The target is a POTRA domain-containing protein from an Acidobacteriota bacterium.

Target sequence: MLRTFRAHETVIIFCMLFLIGHSQQAQEVPSEEHIDSVMAAKVASIKEYGLRETESSSEMSTRFSEEEIARFLSDSNHMPNSVRDIEIALARDNRFIASSVIDLDRIEVPRSDDLLNPMNYLQGQLPMVMEAKVYSETGRGRLEIERVELAGIELPDVLVREMIARYTRSANNPDGWDIDAFYVFPYRIEEVRVDSGEVIVVQ

Starting nanobody, numbered sequentially rather than by an antibody scheme: QVQLQESGGGLVQAGGSLRLSCAASGSIYRIGSTTWYRQAPGKQREWVATMKRRGSLYYASSVEGRFTLSRDNAKNTVYLQMNSLKPEDTAVYYCNLLQSFTMYWGQGTQVTVSS

All the structures and binding outcomes described here are computed, and none has been measured.

Here's my read on the binder mutant Arg53Trp/Tyr58Ile: probably a large loss in predicted affinity. In the starting design, both CDR2 residues hydrogen-bond to acidic target residues, Arg53 through its backbone to Glu87, and Tyr58 to Asp85. Tyr58 also lies against the target's Val101 and Gln125. The mutant cannot be placed reliably on the target, so its contacts are unknown. Isoleucine lacks tyrosine's ring and hydroxyl, a plausible cause, though the bulky tryptophan may contribute. The starting sequence remains the working design.

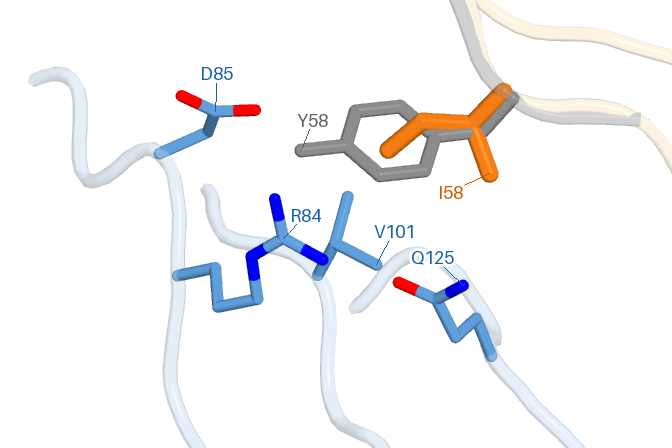
Tyr58Ile laid onto the earlier design's pose, with the old side chain in gray, the new one in orange, and target residues Arg84, Asp85, Val101 and Gln125 in blue. Throughout, dashed lines are the polar contacts of just the one model drawn; a bond that most other predictions lack is treated as absent in the text.

Against the target, the Arg53Gln/Tyr58Gln form is predicted to perform far worse than the working design. Again, no dependable binding arrangement emerges. Glutamine can make hydrogen bonds but offers no broad aromatic face to the target's Val101, so polarity alone may be insufficient at position 58. The mutant also gives up a positive charge near an acidic patch.

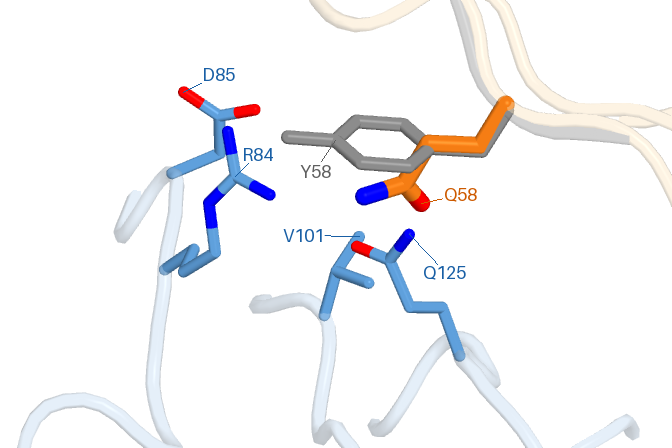
Tyr58Gln laid onto the earlier design's pose, beside target Arg84, Asp85, Val101 and Gln125.

With Arg53Lys/Met103Phe, the modelled association with the target seems to improve greatly. Lys53 keeps both the positive charge and the backbone hydrogen bond to target Glu87. In CDR3, Met103 only grazes the target, whereas Phe103 settles against its Ile97 and Val129. A rigid ring covering these two hydrophobic strand residues is an appealing explanation, although the lysine may share the credit. Both mutations enter the working design.

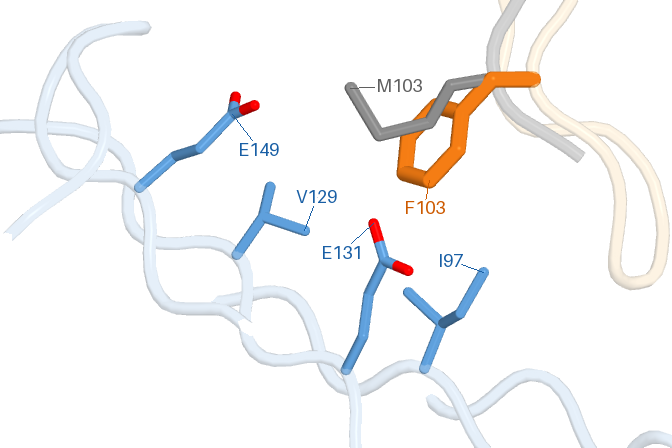
Met103Phe with target Ile97, Val129, Glu131 and Glu149.

If the binder undergoes Ser33Gln/Ser56Asn, its complex with the target is expected to form more readily. Ser33 in CDR1 scarcely reaches target Glu87, while the longer Gln33 hydrogen-bonds to target Ser99. Asn56 retains serine's hydrogen bond to target Asp85 and fits more closely against it, and the binder's Arg54 now leans on target Glu87. Slightly longer polar side chains appear to bridge gaps that the serines leave open. Both mutations are carried forward.

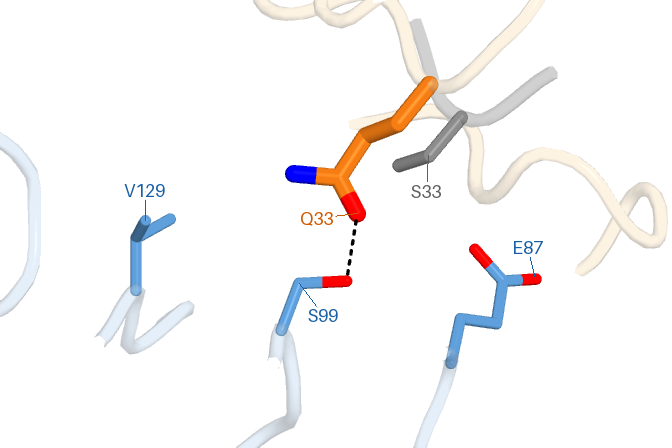
Ser33Gln with target Glu87, Ser99 and Val129.

My read on Asn56Tyr/Phe103Arg is a probable loss in computed affinity. Tyr56 still touches target Asp85 but no longer hydrogen-bonds to it. Arg103 trades the ring's contacts with target Ile97 and Val129 for salt bridges to Glu131 and Glu149, and it comes close to the target's positively charged Arg147. The new ion pairs may not repay that repulsion, the lost hydrophobic cover and the missing hydrogen bond. The working design is unchanged.

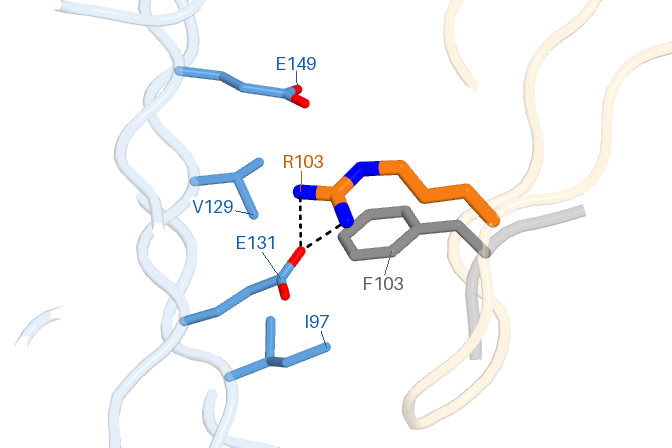
Phe103Arg with target Ile97, Val129, Glu131 and Glu149.

The Lys53Arg/Phe101Leu form is predicted to perform worse against the target than the working design. Position 53 makes the same backbone bond to target Glu87 with either residue. The binder's Phe101 spans target Ala91 and Ile97, whereas Leu101 lies along Ala89, Leu90 and Ala91. Losing Ile97 could explain the decline, but an effect of restoring arginine cannot be excluded. Neither mutation is kept.

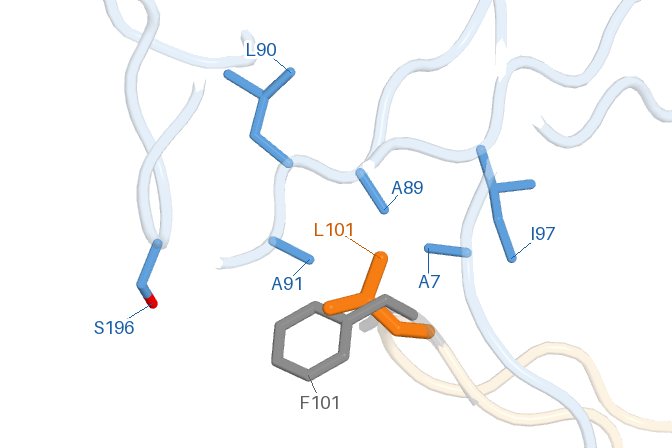
Phe101Leu with target residues including Ala89, Leu90, Ala91 and Ile97.

With Arg54Lys/Tyr58Phe, the computed association seems to deteriorate. Both mutations are conservative, yet each removes something. Lys54 keeps the backbone bond to target Glu87 but loses arginine's packing against that residue. Phe58 still rests on target Asp85 and Val101, but it has no hydroxyl to bond with the aspartate. Either loss could matter, and the working design retains Arg54 and Tyr58.

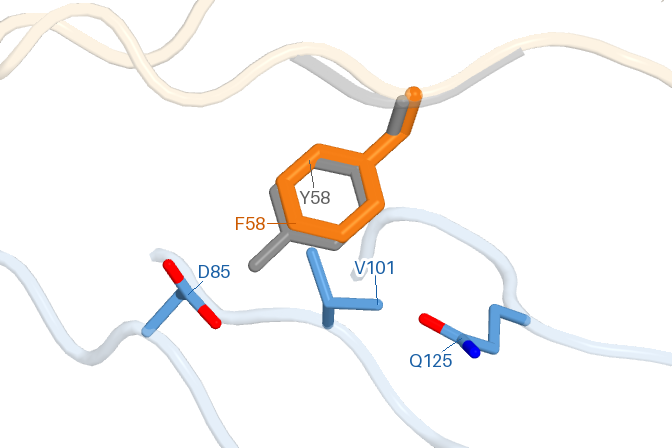
Tyr58Phe with target Asp85, Val101 and Gln125.

If the binder undergoes Ile28Leu/Ile31Val, the complex is expected to form about as readily as before. Neither CDR1 position makes a lasting contact with the target, before or after mutation. Exchanging similar aliphatic side chains outside the contact surface presumably leaves the interface undisturbed. The working design keeps both isoleucines.

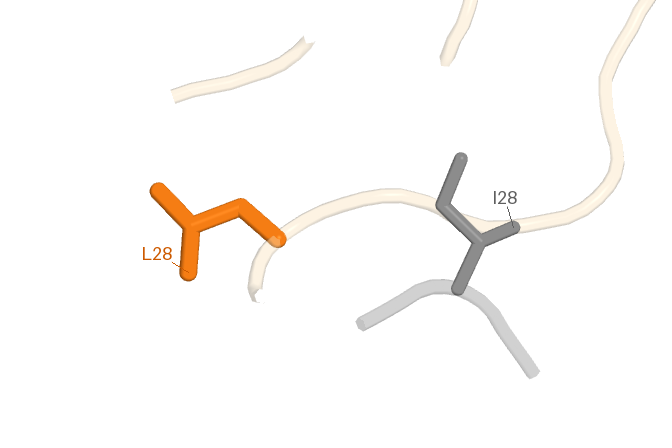
Ile28Leu, with the old binder laid onto the new pose and no target residue close enough to draw.

For Arg54Tyr/Phe103Ala, my read is a probable steep loss in predicted affinity. Tyr54 preserves the contacts with target Glu87 and even adds a hydrogen bond to Glu67, on a target helix. Ala103, however, loses the phenylalanine's contacts with target Ile97, Val129 and Glu131. Uncovering that patch looks like the more likely cause, and it suggests that an extra hydrogen bond need not compensate for lost packing. The mutant is set aside.

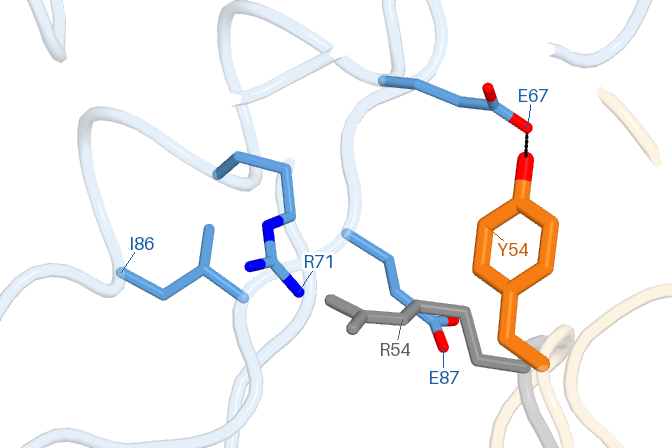
Arg54Tyr with target Glu67, Arg71, Ile86 and Glu87.

Against the target, the Gln33Arg/Lys52Ala form is modelled as performing worse than the working design. The binder's Lys52 forms a salt bridge with target Glu87 and hydrogen-bonds to Ser99 and the backbone of Asp85. Ala52 merely touches Asp85, and the neighbouring binder residues 53 and 54 lose their backbone bonds to Glu87. Arg33 holds on to target Ser99 and adds a bond to the backbone of target Ser100, apparently too little to replace that network. Both mutations are dropped.

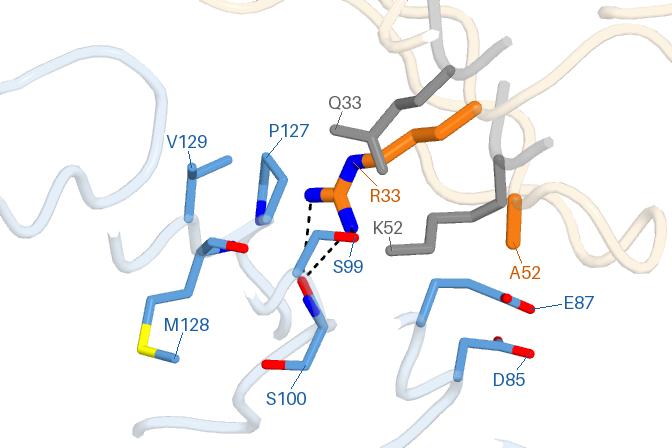
Gln33Arg/Lys52Ala with target residues including Asp85, Glu87, Ser99 and Ser100.

With Arg54Ile/Tyr58Pro, the predicted association deteriorates sharply. There is no trustworthy model of this complex, so any explanation rests on the old contacts. Isoleucine removes a positive charge beside target Glu87. Proline removes the ring and hydroxyl that meet target Val101 and Asp85, and it may also distort the binder's backbone. The working design stands.

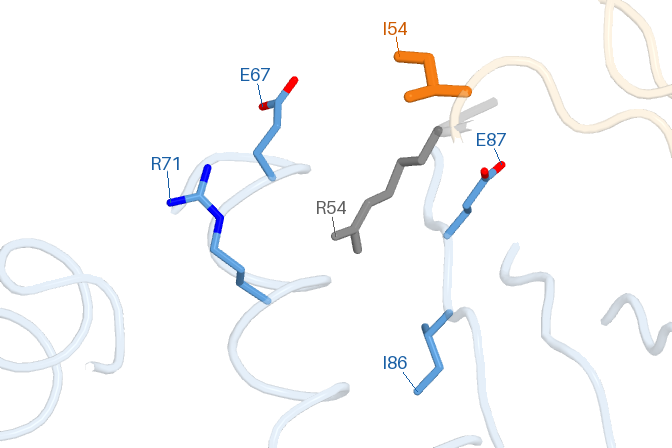
Arg54Ile with target Glu67, Arg71, Ile86 and Glu87.

After Arg54Met/Tyr58Asp, the complex is expected to form far less readily. The binder's position is again uncertain, but charge offers a possible reason. Methionine takes away a positive charge near target Glu87, and aspartate puts a negative one where Tyr58 meets target Asp85. Both should make CDR2 a poorer match for this acidic surface, and neither is adopted.

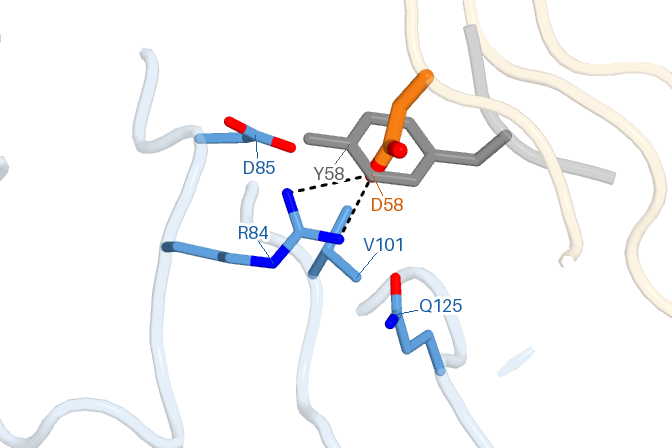
Tyr58Asp with target Arg84, Asp85, Val101 and Gln125.

Here's my read on Thr34Glu/Lys52Ala: probably a large drop in modelled affinity. The Lys52 network disappears and the binder shifts on the target. Its Gln33 lets go of target Ser99, while framework residue Trp47 leaves target Pro127 and picks up Gly124 and Gln125. Position 34 has no stable target contact in either form, so contacts do not reveal its role. Glutamate might disturb the binder's own structure, or Arg33 might have cushioned the earlier Lys52Ala mutant. The working design stays as it is.

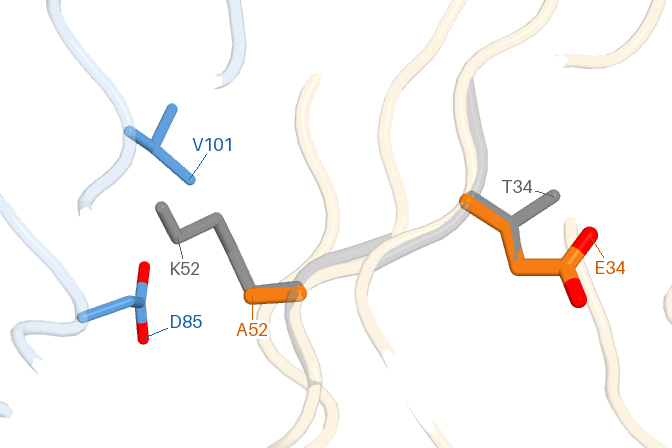
Thr34Glu/Lys52Ala, with the old binder laid onto the new pose, near target Asp85 and Val101.

The Lys52Thr/Tyr58Arg form is predicted to perform much worse than the working design. Arginine might look like a natural partner for target Asp85, but this mutant finds no convincing placement. Threonine is probably too short to reproduce lysine's links to target Glu87 and Ser99, and arginine differs from tyrosine in shape. Where the positive charge sits seems to matter, since the net charge is unchanged. The pair is not retained.

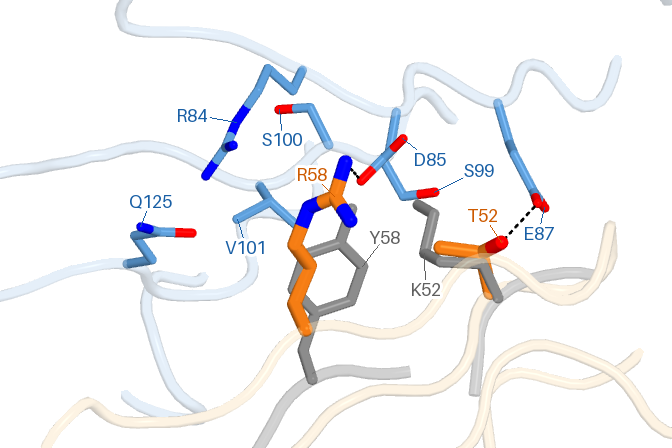
Lys52Thr/Tyr58Arg with target residues including Asp85, Glu87, Ser99 and Val101.

With Lys52Ser/Asn56Ser, the computed association seems to weaken greatly. Both serines hydrogen-bond to target Asp85, but position 52 no longer reaches Glu87 or Ser99. The binder shifts, separating its Gln33 from target Ser99, its Tyr37 from target Gly152 and its Trp47 from target Pro127. Because Ser56 is compatible with the original arrangement in the starting design, the missing lysine is the stronger suspect. Lys52 and Asn56 stay.

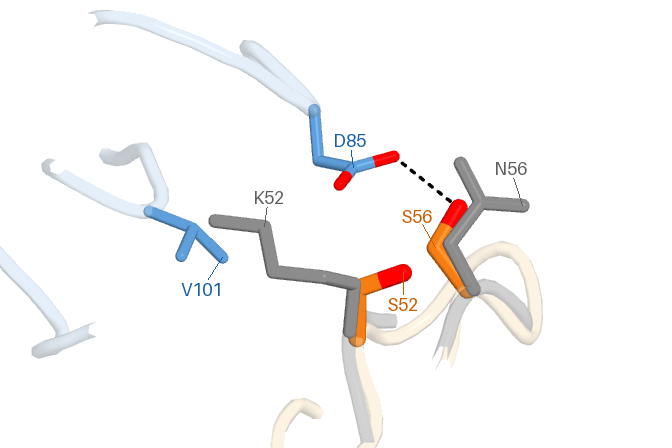
Lys52Ser/Asn56Ser, with the old binder laid onto the new pose, near target Asp85 and Val101.

If the binder undergoes Ser100Phe/Phe101Tyr, its complex is predicted to form about as readily as the working design's. The binder's Ser100 only brushes target Ala89, and Phe100 finds no consistent partner. Tyr101 leaves target Ile97 but lies along Ala89, Leu90 and Ala91, hydrogen-bonding to the backbones of Leu90 and Gly197. These bonds, which Leu101 lacks, may offset the lost contact. With no clear gain, neither mutation is carried forward.

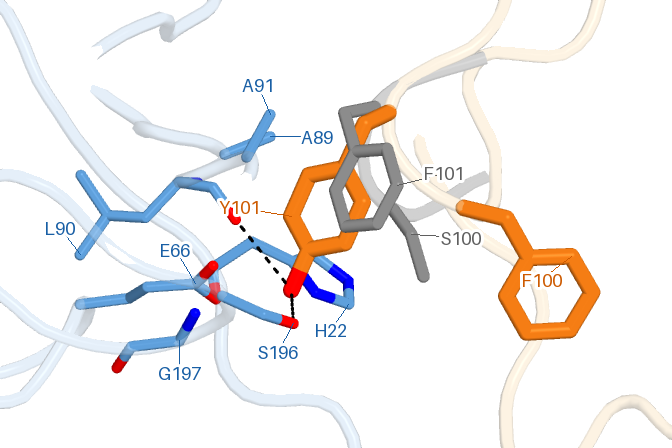
Ser100Phe/Phe101Tyr with target residues including Ala89, Leu90, Ala91 and Gly197.

My read on Gln33Lys/Leu98Val is that predicted affinity probably falls a long way. In the working design, Gln33 bonds to target Ser99 and Leu98 sits against target Ile97. The mutant's placement is too uncertain to assign new contacts. Lys33 might repel the binder's Lys52, which also engages Ser99, and the shorter valine might fall short of Ile97. The mutant is discarded.

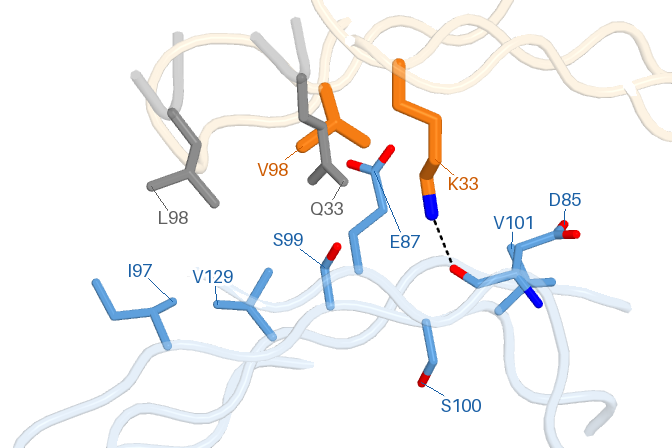
Gln33Lys/Leu98Val with target residues including Glu87, Ile97, Ser99 and Val129.

Against the target, the Asn56Leu/Tyr58Phe form is expected to perform far worse than the working design. No well-defined complex emerges. Both original side chains hydrogen-bond to target Asp85, and neither replacement can. Surrounding a carboxylate with nonpolar groups is generally costly, which may explain why this mutant suffers more than Arg54Lys/Tyr58Phe, where Asn56 is still present. These mutations are left out.

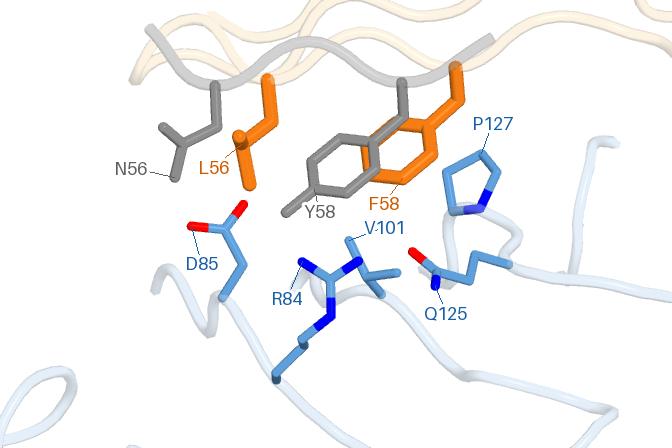
Asn56Leu/Tyr58Phe with target residues including Asp85, Val101, Gln125 and Pro127.

The best design overall carries Ser33Gln/Arg53Lys/Ser56Asn/Met103Phe. It is predicted to bind far better than the starting nanobody, and its interface is modelled with confidence.

Final sequence: QVQLQESGGGLVQAGGSLRLSCAASGSIYRIGQTTWYRQAPGKQREWVATMKKRGNLYYASSVEGRFTLSRDNAKNTVYLQMNSLKPEDTAVYYCNLLQSFTFYWGQGTQVTVSS

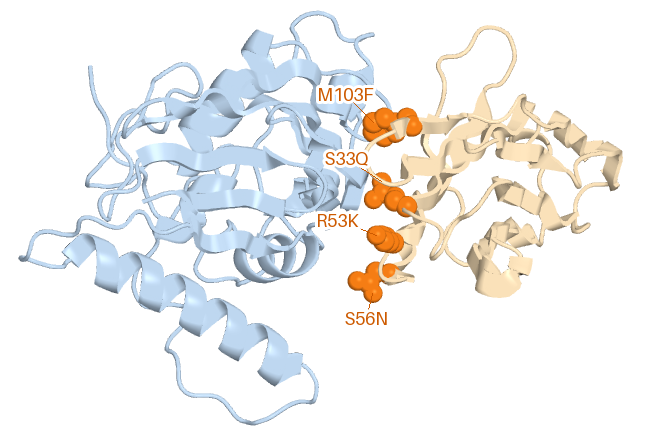
The whole final complex, with the target in pale blue, the binder in pale orange and the side chains that differ from the start as orange spheres.

The predictions favor a binder that meets the target's Asp85, Glu87 and Ser99 with well-placed polar groups. Lys52 appears central, with the length and charge to engage all three. Tyr58 and Asn56 supply hydrogen bonds to Asp85, and the tyrosine ring also covers target Val101. Gln33 provides a neutral partner for Ser99, while Lys53 and Arg54 hold Glu87 through their backbones.

The predictions also favor substantial hydrophobic side chains in CDR3. Leu98, Phe101 and Phe103 converge on target Ile97, with the two rings extending to target Ala91 and Val129, and tyrosine appears acceptable at binder position 101. In the framework, Trp47 rests on target Leu126, Pro127 and Ala151, and Tyr37 on target Gly152, though no mutant tests either.

The changes to avoid are shortening Lys52, replacing Tyr58, removing hydrogen-bond donors around target Asp85, and exchanging Phe103 for a small or charged residue. Conservative swaps at binder positions 28 and 31 offer no evident benefit. Because every mutant changes two residues at once, these preferences are inferences from pairs, and they are firmest where several mutants point the same way.